# Side-chain requirements of a nanobody interface with a TF-B3 domain

## The starting design

The starting design was a nanobody of 115 residues that laid all three CDRs against a TF-B3 domain-containing protein from Erythranthe guttata. Every effect on binding reported here rests on computation, as do the structures, and none was measured.

Target sequence: MQRAAELLARLEQEYNLPSFVKCMLPSNVSQGFWLHLPKKFCTVNLPNEDTPVVLVDELGREHTTSYLLGRNGLSAGWRAFSMKHKLLKGDLLIFLLTEPCKFKVIHFF

Starting nanobody: QVQLVESGGGLVQAGGSLRLSCAASGFTYRPIKAAWYRQAPGKEREWVAAILISTGLTKYADSVKGRFTISRDNAKNTVYLQMNSLKPEDTAVYYCYVTNLYDYWGQGTQVTVSA

A model of the two together, with the target as the first chain:
């Protein structure tokens, strides 16, 4: 987590894009497949309504997910993304908001 | 323009070593992660190793752990893959990959390991 905070500070300084880092929990990748997003990030950077969110992976593939405002998280589509990329507990994901409702996702194995 | 130029591939006997290089230039945004991928004929491109630029943290695919080492020389903007104890199943085209806001791929370098 300390290294994640250092990475986040550099991302914000270098790219001037809204971003956050998420470390995978069992609830994200094996138990329920729900991805909670930072509340402050969502309030500032995402629509104040349920909306589709696109995740772009490192091969350029687009994965549509459902952002649920009431839970500040990704639901439908997140399981498919997690399984396609074989995400495990403890994996670090970097989310860069490159366009409205579209994240570039960088996975560190 | 961003350019990734790979070198160091070739033919080697099983048990031998090769060192791949990926020279990077032209980046507007500082890279976040560099990696090596490989693709054998008729197979999907697979991840081999990665390094986080800012922290130096490395990770390896199970099939190469202990035999391959990824590293970076900041002064030369170059990423390396030291491949030791090579096996015929390591035969593939090896691709350098670098990411920031965008994804960049090299053109690939052939590694062939003969029995």
């Amino acid at each position: 987590m300390q290294r994640a905070a250092e990475l986040l500070a550099r991302l914000e300084q270098e790219y001037n894009l809204p971003s956050f880092v998420k470390c995978m929990l069992p609830s994200n990748v094996s138990q329920g497949f729900w991805l909670h997003l930072p509340k402050k990030f969502c309030t500032v950077n995402l629509p104040n309504e349920d909306t589709p969110v696109v995740l772009v992976d490192e091969l350029g593939r687009e994965h549509t997910t459902s952002y649920l405002l009431g839970r500040n998280g990704l639901s439908a589509g997140w399981r498919a993304f997690s399984m396609k990329h074989k995400l495990l507990k403890g994996d670090l994901l970097i989310f860069l908001l490159t366009e409205p409702c579209k994240f570039k996702v960088i996975h560190f194995f | 323009q961003v350019q990734l130029v790979e070198s160091g591939g070739g033919l080697v006997q099983a048990g031998g070593s090769l060192r791949l290089s990926c020279a990077a230039s032209g980046f507007t945004y500082r890279p976040i992660k560099a990696a090596w991928y490989r693709q054998a004929p008729g197979k999907e491109r697979e991840w081999v190793a990665a390094i986080l630029i800012s922290t130096g943290l490395t990770k390896y695919a199970d099939s190469v752990k202990g035999r391959f080492t990824i590293s970076r020389d900041n002064a030369k903007n170059t990423v390396y893959l030291q491949m030791n104890s090579l096996k015929p199943e390591d035969t593939a085209v090896y691709y350098c990959y670098v990411t920031n806001l965008y994804d960049y791929w090299g053109q690939g370098t052939q590694v062939t390991v003969s029995a």

Numbering is sequential along each chain and follows no antibody scheme. In CDR1, Y29 and R30 lay along the target helix bearing R10, E14 and Y15, while I32 nestled among target L11, Y15 and I106. Binder K33 formed a salt bridge with target E58 and a hydrogen bond to the H107 backbone. CDR2 and framework W47 gathered around target F108 and F109, and CDR3 stretched from target Y15 and L17 across K104 to E58.

Each variant was made from the best design so far, called the template, and compared with it. All mutations are in the binder.

## Around the target's F108 and E58

With Y29→M, K33→Y, A50→W and N100→L in place, the binder was predicted to bind far worse. No reliable pose emerged. Tyrosine could not supply K33's salt bridge to target E58, and tryptophan may have crowded target F108 where alanine had fitted, but the causes could not be separated.

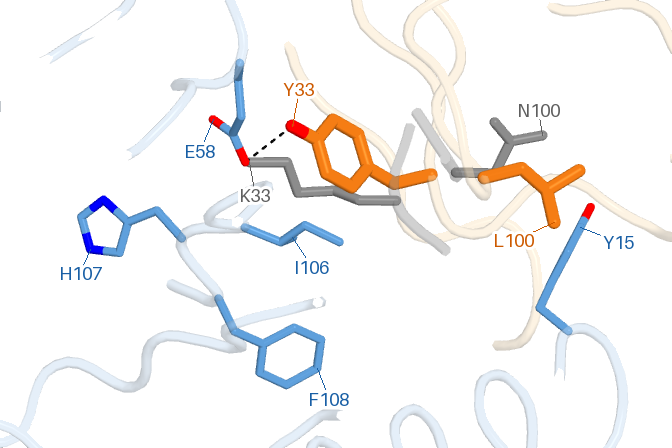
K33→Y and N100→L near target Y15, E58, I106, H107 and F108, with old side chains gray, new ones orange and target residues blue. The close-ups each come from a single predicted structure, whose polar contacts are dashed; some don't hold up in repeat predictions, and the text doesn't count them.

For L52→Y with Y97→F, the model indicated a large affinity loss, again without a dependable pose. Binder L52 had rested on target F108, where a ring might fit less well. Phenylalanine at 97 also lacked the hydroxyl needed for the hydrogen bond to target E58.

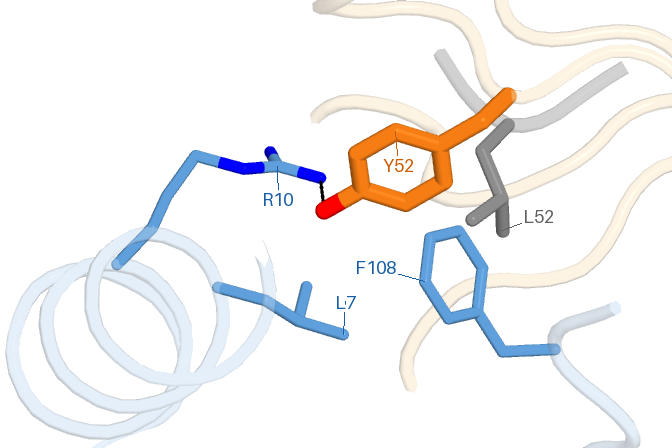
L52→Y near target L7, R10 and F108.

## The helix and the charged rim

R30→S, T55→E, K59→E and D103→S were together expected to raise affinity, and this variant became the template. R30 had held a positive charge near target R10. Serine removed it, hydrogen-bonded to target E14 and kept the backbone bond to Y15. Position 55, previously without steady contact, now formed a salt bridge with target R10, packed on L7 and made a backbone bond to R3.

Binder E59 still lay on target F108 and F109 but lost the bond to the F109 backbone. S103 exchanged a salt bridge with target K104 for a hydrogen bond to the E58 backbone, taking a negative charge away from that glutamate. Binder P31 also gained a backbone bond to target R10. Better charge matching may explain the gain, although no mutation was isolated.

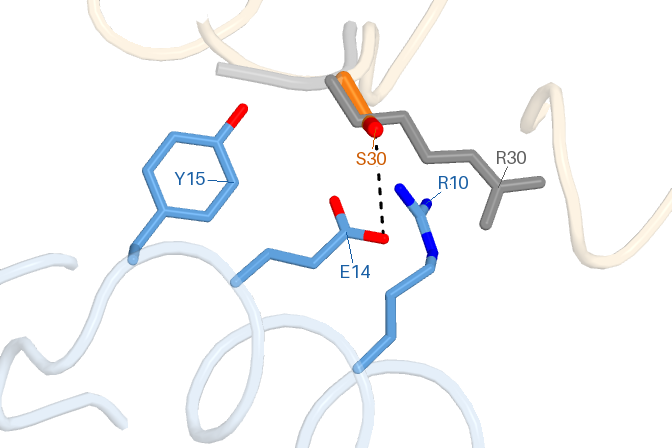
R30→S beside target R10, E14 and Y15.

With Y29→R, I32→T, T58→D and Y102→W, predicted binding was weaker, and the binder could not be placed with confidence. Binder T58 and Y102 had only grazed the target. Suspicion therefore fell on the loss of Y29's ring from target Y15, and on a smaller, polar threonine in I32's hydrophobic niche.

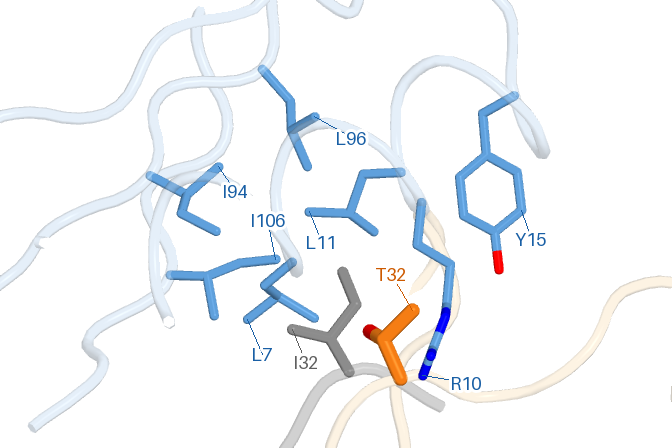
I32→T among target L7, R10, L11, Y15, I94, L96 and I106.

## CDR3 on the strands

T99→V brought a computed gain in affinity and was carried into the template. Threonine had hydrogen-bonded to target K104 and packed on I106. Valine, of similar shape but with a methyl in place of the hydroxyl, kept only the packing, and binder K33 lost contact with I106. The nonpolar surface of I106 apparently suited a wholly nonpolar neighbour enough to outweigh the hydrogen bond.

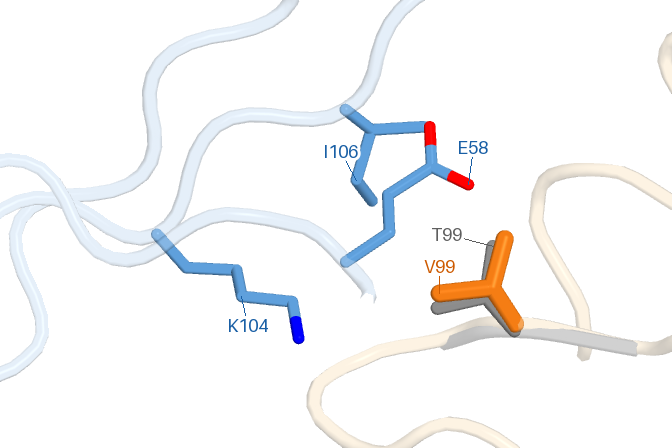
T99→V near target E58, K104 and I106.

S103→M was expected to lower affinity greatly. Methionine gave up the bond to the target's E58 backbone and lay on target L59 and G60. Elsewhere, binder K33 moved from target F108 to F109, W47 left F109, and P31 lost its bond to R10. Such distant changes suggested that the whole binder had shifted unfavourably.

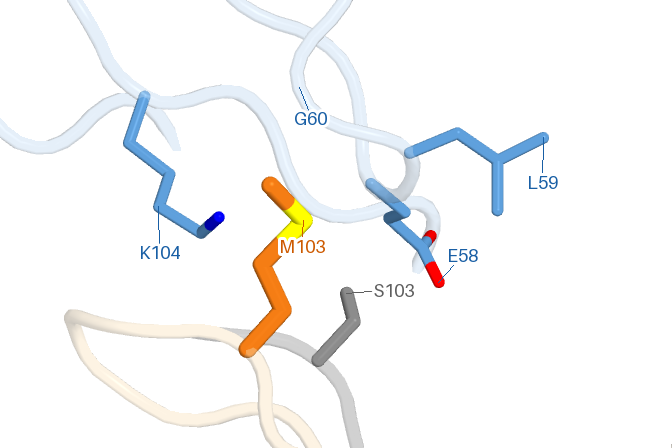
S103→M beside target E58, L59, G60 and K104.

## CDR1 and CDR2 along the helix

Carrying S30→G, I51→F, G56→Y and N100→D, the binder was modelled as binding much worse. Glycine lost serine's hydrogen bond to target E14, while F51 stayed marginal and D100 stayed on target Y15. Y56 made new contacts with target R3 and E6, but binder K33 and A50 both left F108. The gain at the edge may have come at the centre's expense.

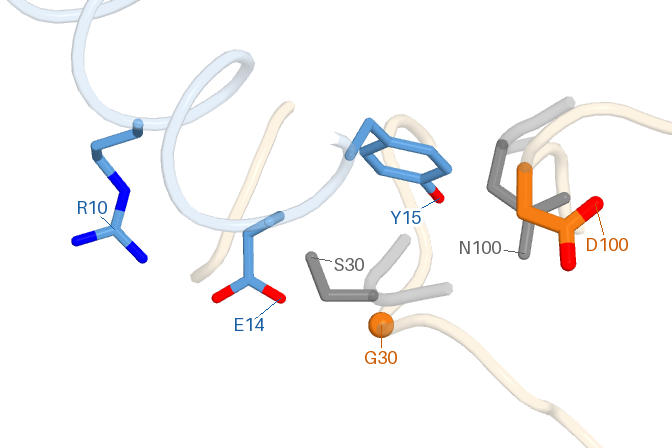
S30→G and N100→D near target R10, E14 and Y15.

For S54→F with S103→R, the prediction was little change in affinity, so the template was kept. F54 traded a hydrogen bond to target R10 for added packing on L7, and binder E55 lost its salt bridge. R103 left target E58 but bonded to the L59 backbone. A long side chain could thus be accommodated at 103, perhaps because it still offered a hydrogen bond, though the two mutations might also have offset each other.

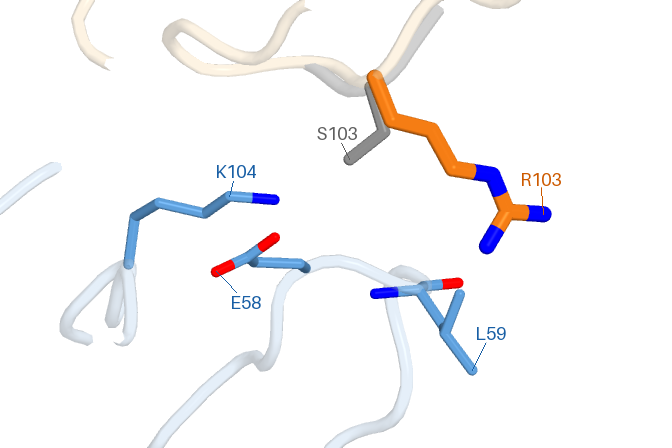
S103→R beside target E58, L59 and K104.

Y29→H was expected to leave affinity about the same and was not adopted. Histidine packed on target Y15 as tyrosine had, suggesting that a smaller ring sufficed there.

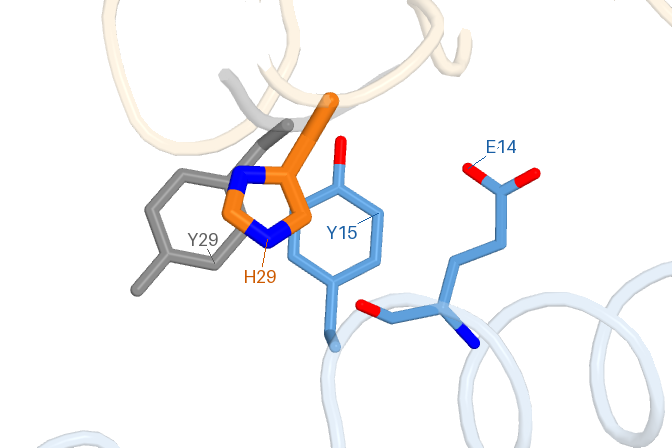
Y29→H beside target E14 and Y15.

With I32→L and G56→M in place, the binder was predicted to bind worse. Leucine still met target L11, Y15 and I106, and methionine found no steady partner. However, binder P31 and S54 lost their bonds to target R10, and A50 left F108. Leucine's different branching may have reseated the loops, although M56 could also have contributed.

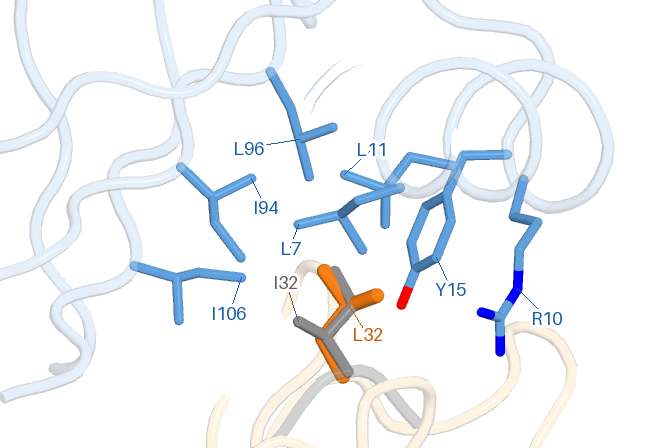
I32→L among target L7, R10, L11, Y15, I94, L96 and I106.

I53→V with S54→G gave a modelled rise in affinity, and both entered the template. The two new residues only brushed target R10, so serine's hydrogen bond and packing there were lost, while binder K33 regained target I106. The contacts did not readily explain the gain; a smaller, more flexible CDR2 tip may have settled more easily.

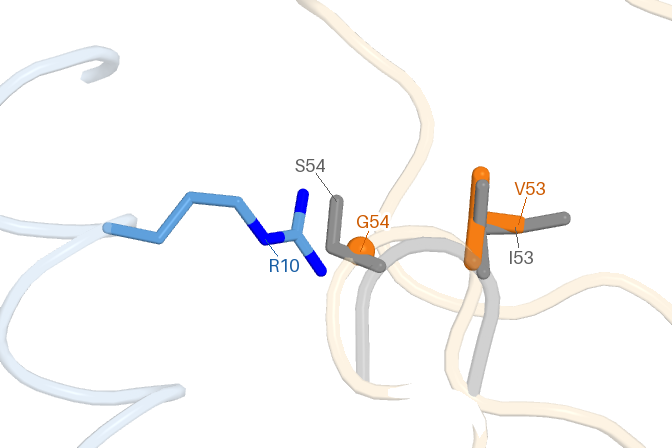
S54→G and I53→V beside target R10.

P31→E was expected to reduce affinity. The backbone bond to target R10 persisted and binder V53 added another, but the glutamate formed no salt bridge. Contacts did not account for the loss, which may reflect proline's role in holding CDR1 in shape.

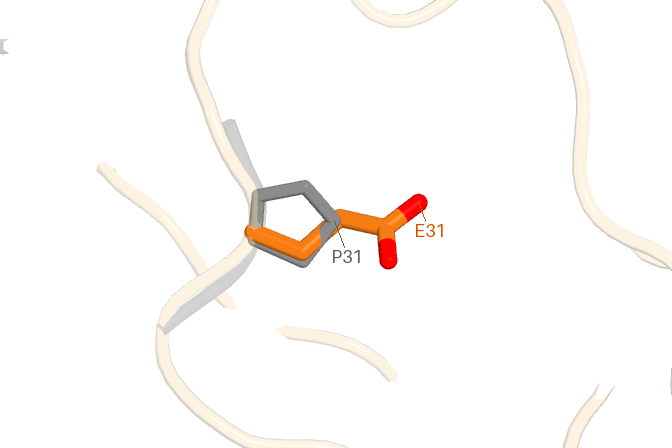
P31→E, with no target residue close enough to be drawn.

## The strand face and its borders

With K33→Y, A50→K, L57→M and S103→Y, predicted binding fell steeply and no trustworthy pose was found. As in the first variant, K33's charge was removed while a larger residue replaced A50 against target F108. Either could have been harmful, as could the accompanying mutations.

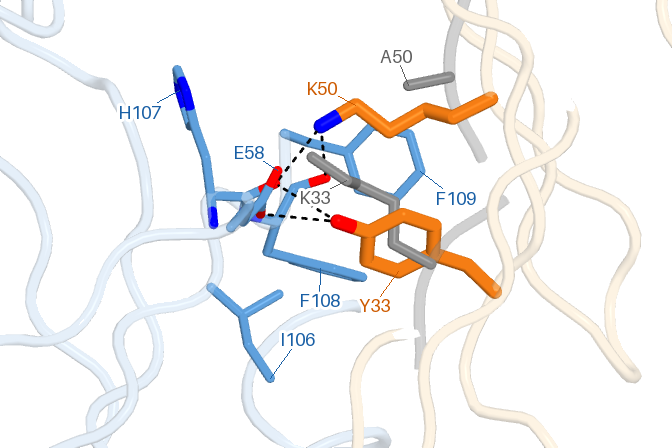
K33→Y and A50→K near target E58, I106, H107, F108 and F109.

For S30→Y, T58→L, E59→V and Y97→H, the computation pointed to a large affinity loss. Y30 packed on target R10 and E14 but lost the hydrogen bond to E14, and the shorter H97 scarcely reached target E58. Binder L58 and V59 kept their predecessors' contacts, making the lost polar interactions the likelier cause.

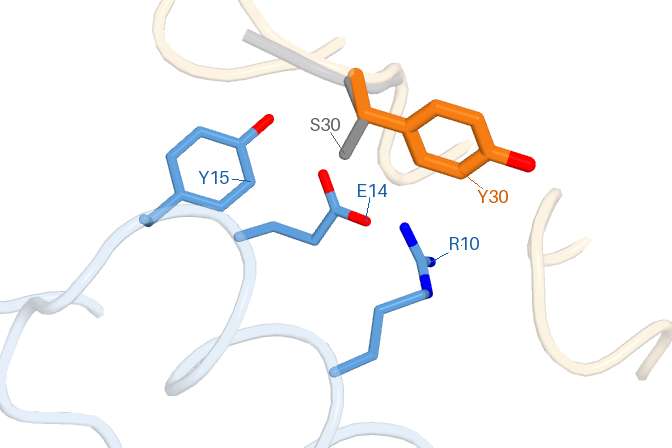
S30→Y beside target R10, E14 and Y15.

G56→D was expected to leave affinity essentially intact, and the template stood. Glycine had grazed target R3, and aspartate made no steady contact. Binder E55 lost its salt bridge to target R10 and its backbone bond to R3, while S30 gained bonds to R10 and E14 and I32 reached L7. These changes may have balanced.

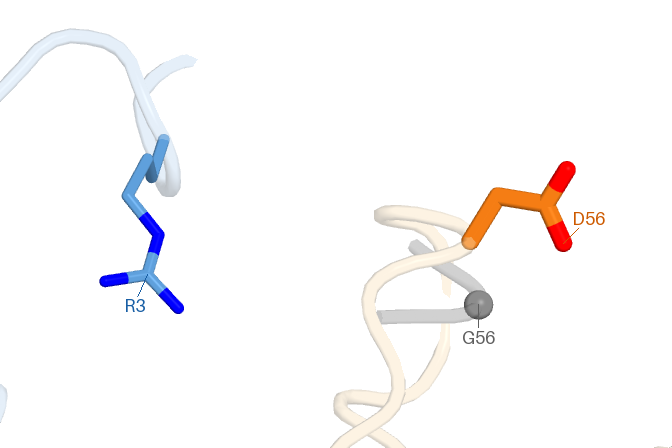
G56→D near target R3.

With G54→D, E55→G, E59→K and N100→Q, the binder was predicted to bind far more weakly. D54 took over the salt bridge to target R10 and the packing on L7, while G55 kept only its backbone bond to R3. Binder K59 recovered its bond to the target's F109 backbone, and Q100 remained on Y15. The contacts left the decline unexplained, but an acid near R10 was evidently not enough.

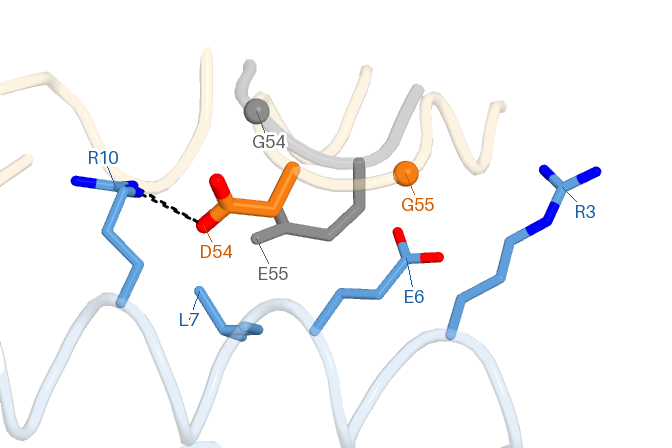
E55→G and G54→D near target R3, E6, L7 and R10.

L52→F produced a large computed loss of affinity. The ring kept contact with target F108 and reached L7, but binder K33 lost its packing on I106 and F108, and A50 also left F108. The larger side chain probably wedged its neighbours away, which would also fit the earlier result with tyrosine at this position.

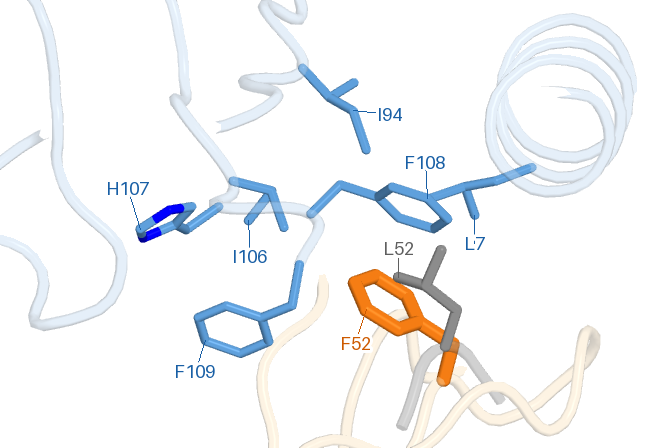
L52→F among target L7, I94, I106, H107, F108 and F109.

P31→K, E55→Q, Y97→N and S103→G were together expected to lower affinity sharply, and the pose was unresolved. The variant removed CDR1's proline, the charge facing target R10, and the side chains at 97 and 103 that had bonded to target E58. The losses may have accumulated.

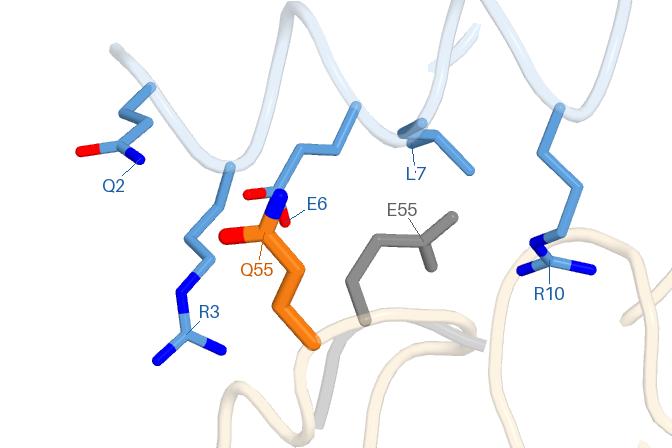
E55→Q near target Q2, R3, E6, L7 and R10, with the variant laid onto the template's pose.

## The final design

The best design carried R30→S, I53→V, S54→G, T55→E, K59→E, T99→V and D103→S. It was predicted to bind far better than the starting design, with moderate confidence in the modelled interface.

Final nanobody: QVQLVESGGGLVQAGGSLRLSCAASGFTYSPIKAAWYRQAPGKEREWVAAILVGEGLTEYADSVKGRFTISRDNAKNTVYLQMNSLKPEDTAVYYCYVVNLYSYWGQGTQVTVSA

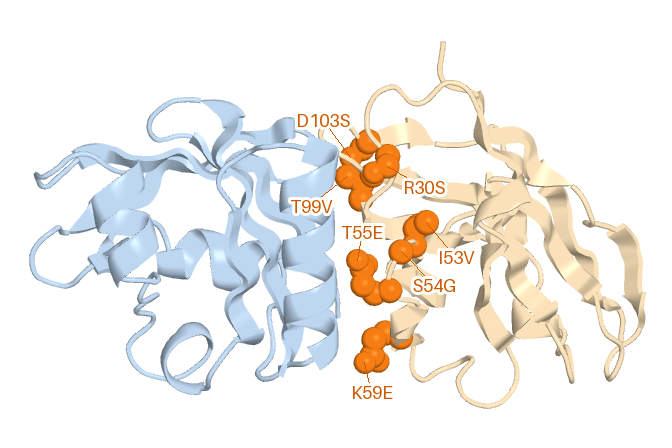
The final complex, with the target pale blue, the binder pale orange and side chains that differ from the start as orange spheres.

## What the target wants from a binder

The predictions favored a close-fitting, nonpolar centre. Binder I32 sat among target L11, Y15, L96 and I106, valine was preferred to threonine at 99, and A50, L52 and L57 surrounded target F108. Beside them, W47 covered target F109, and tyrosine or histidine at 29 joined N100 and L101 on target Y15.

Around that centre, the best designs matched the target's polar groups, with K33, Y97 and S103 at target E58, S30 at E14, and E55 near R10. Most of this evidence came from combined mutations, and the E55 salt bridge was twice lost without a net predicted cost. At the CDR2 tip, the small pair V53 and G54 was favored.

The clearest changes to avoid were phenylalanine at 52, methionine at 103 and glutamate in place of P31. Less certainly, the models disfavored bulk at 50, a positive charge at 30 and replacement of I32, K33 or Y97. New peripheral contacts brought no predicted benefit when the binder's packing on target F108 loosened.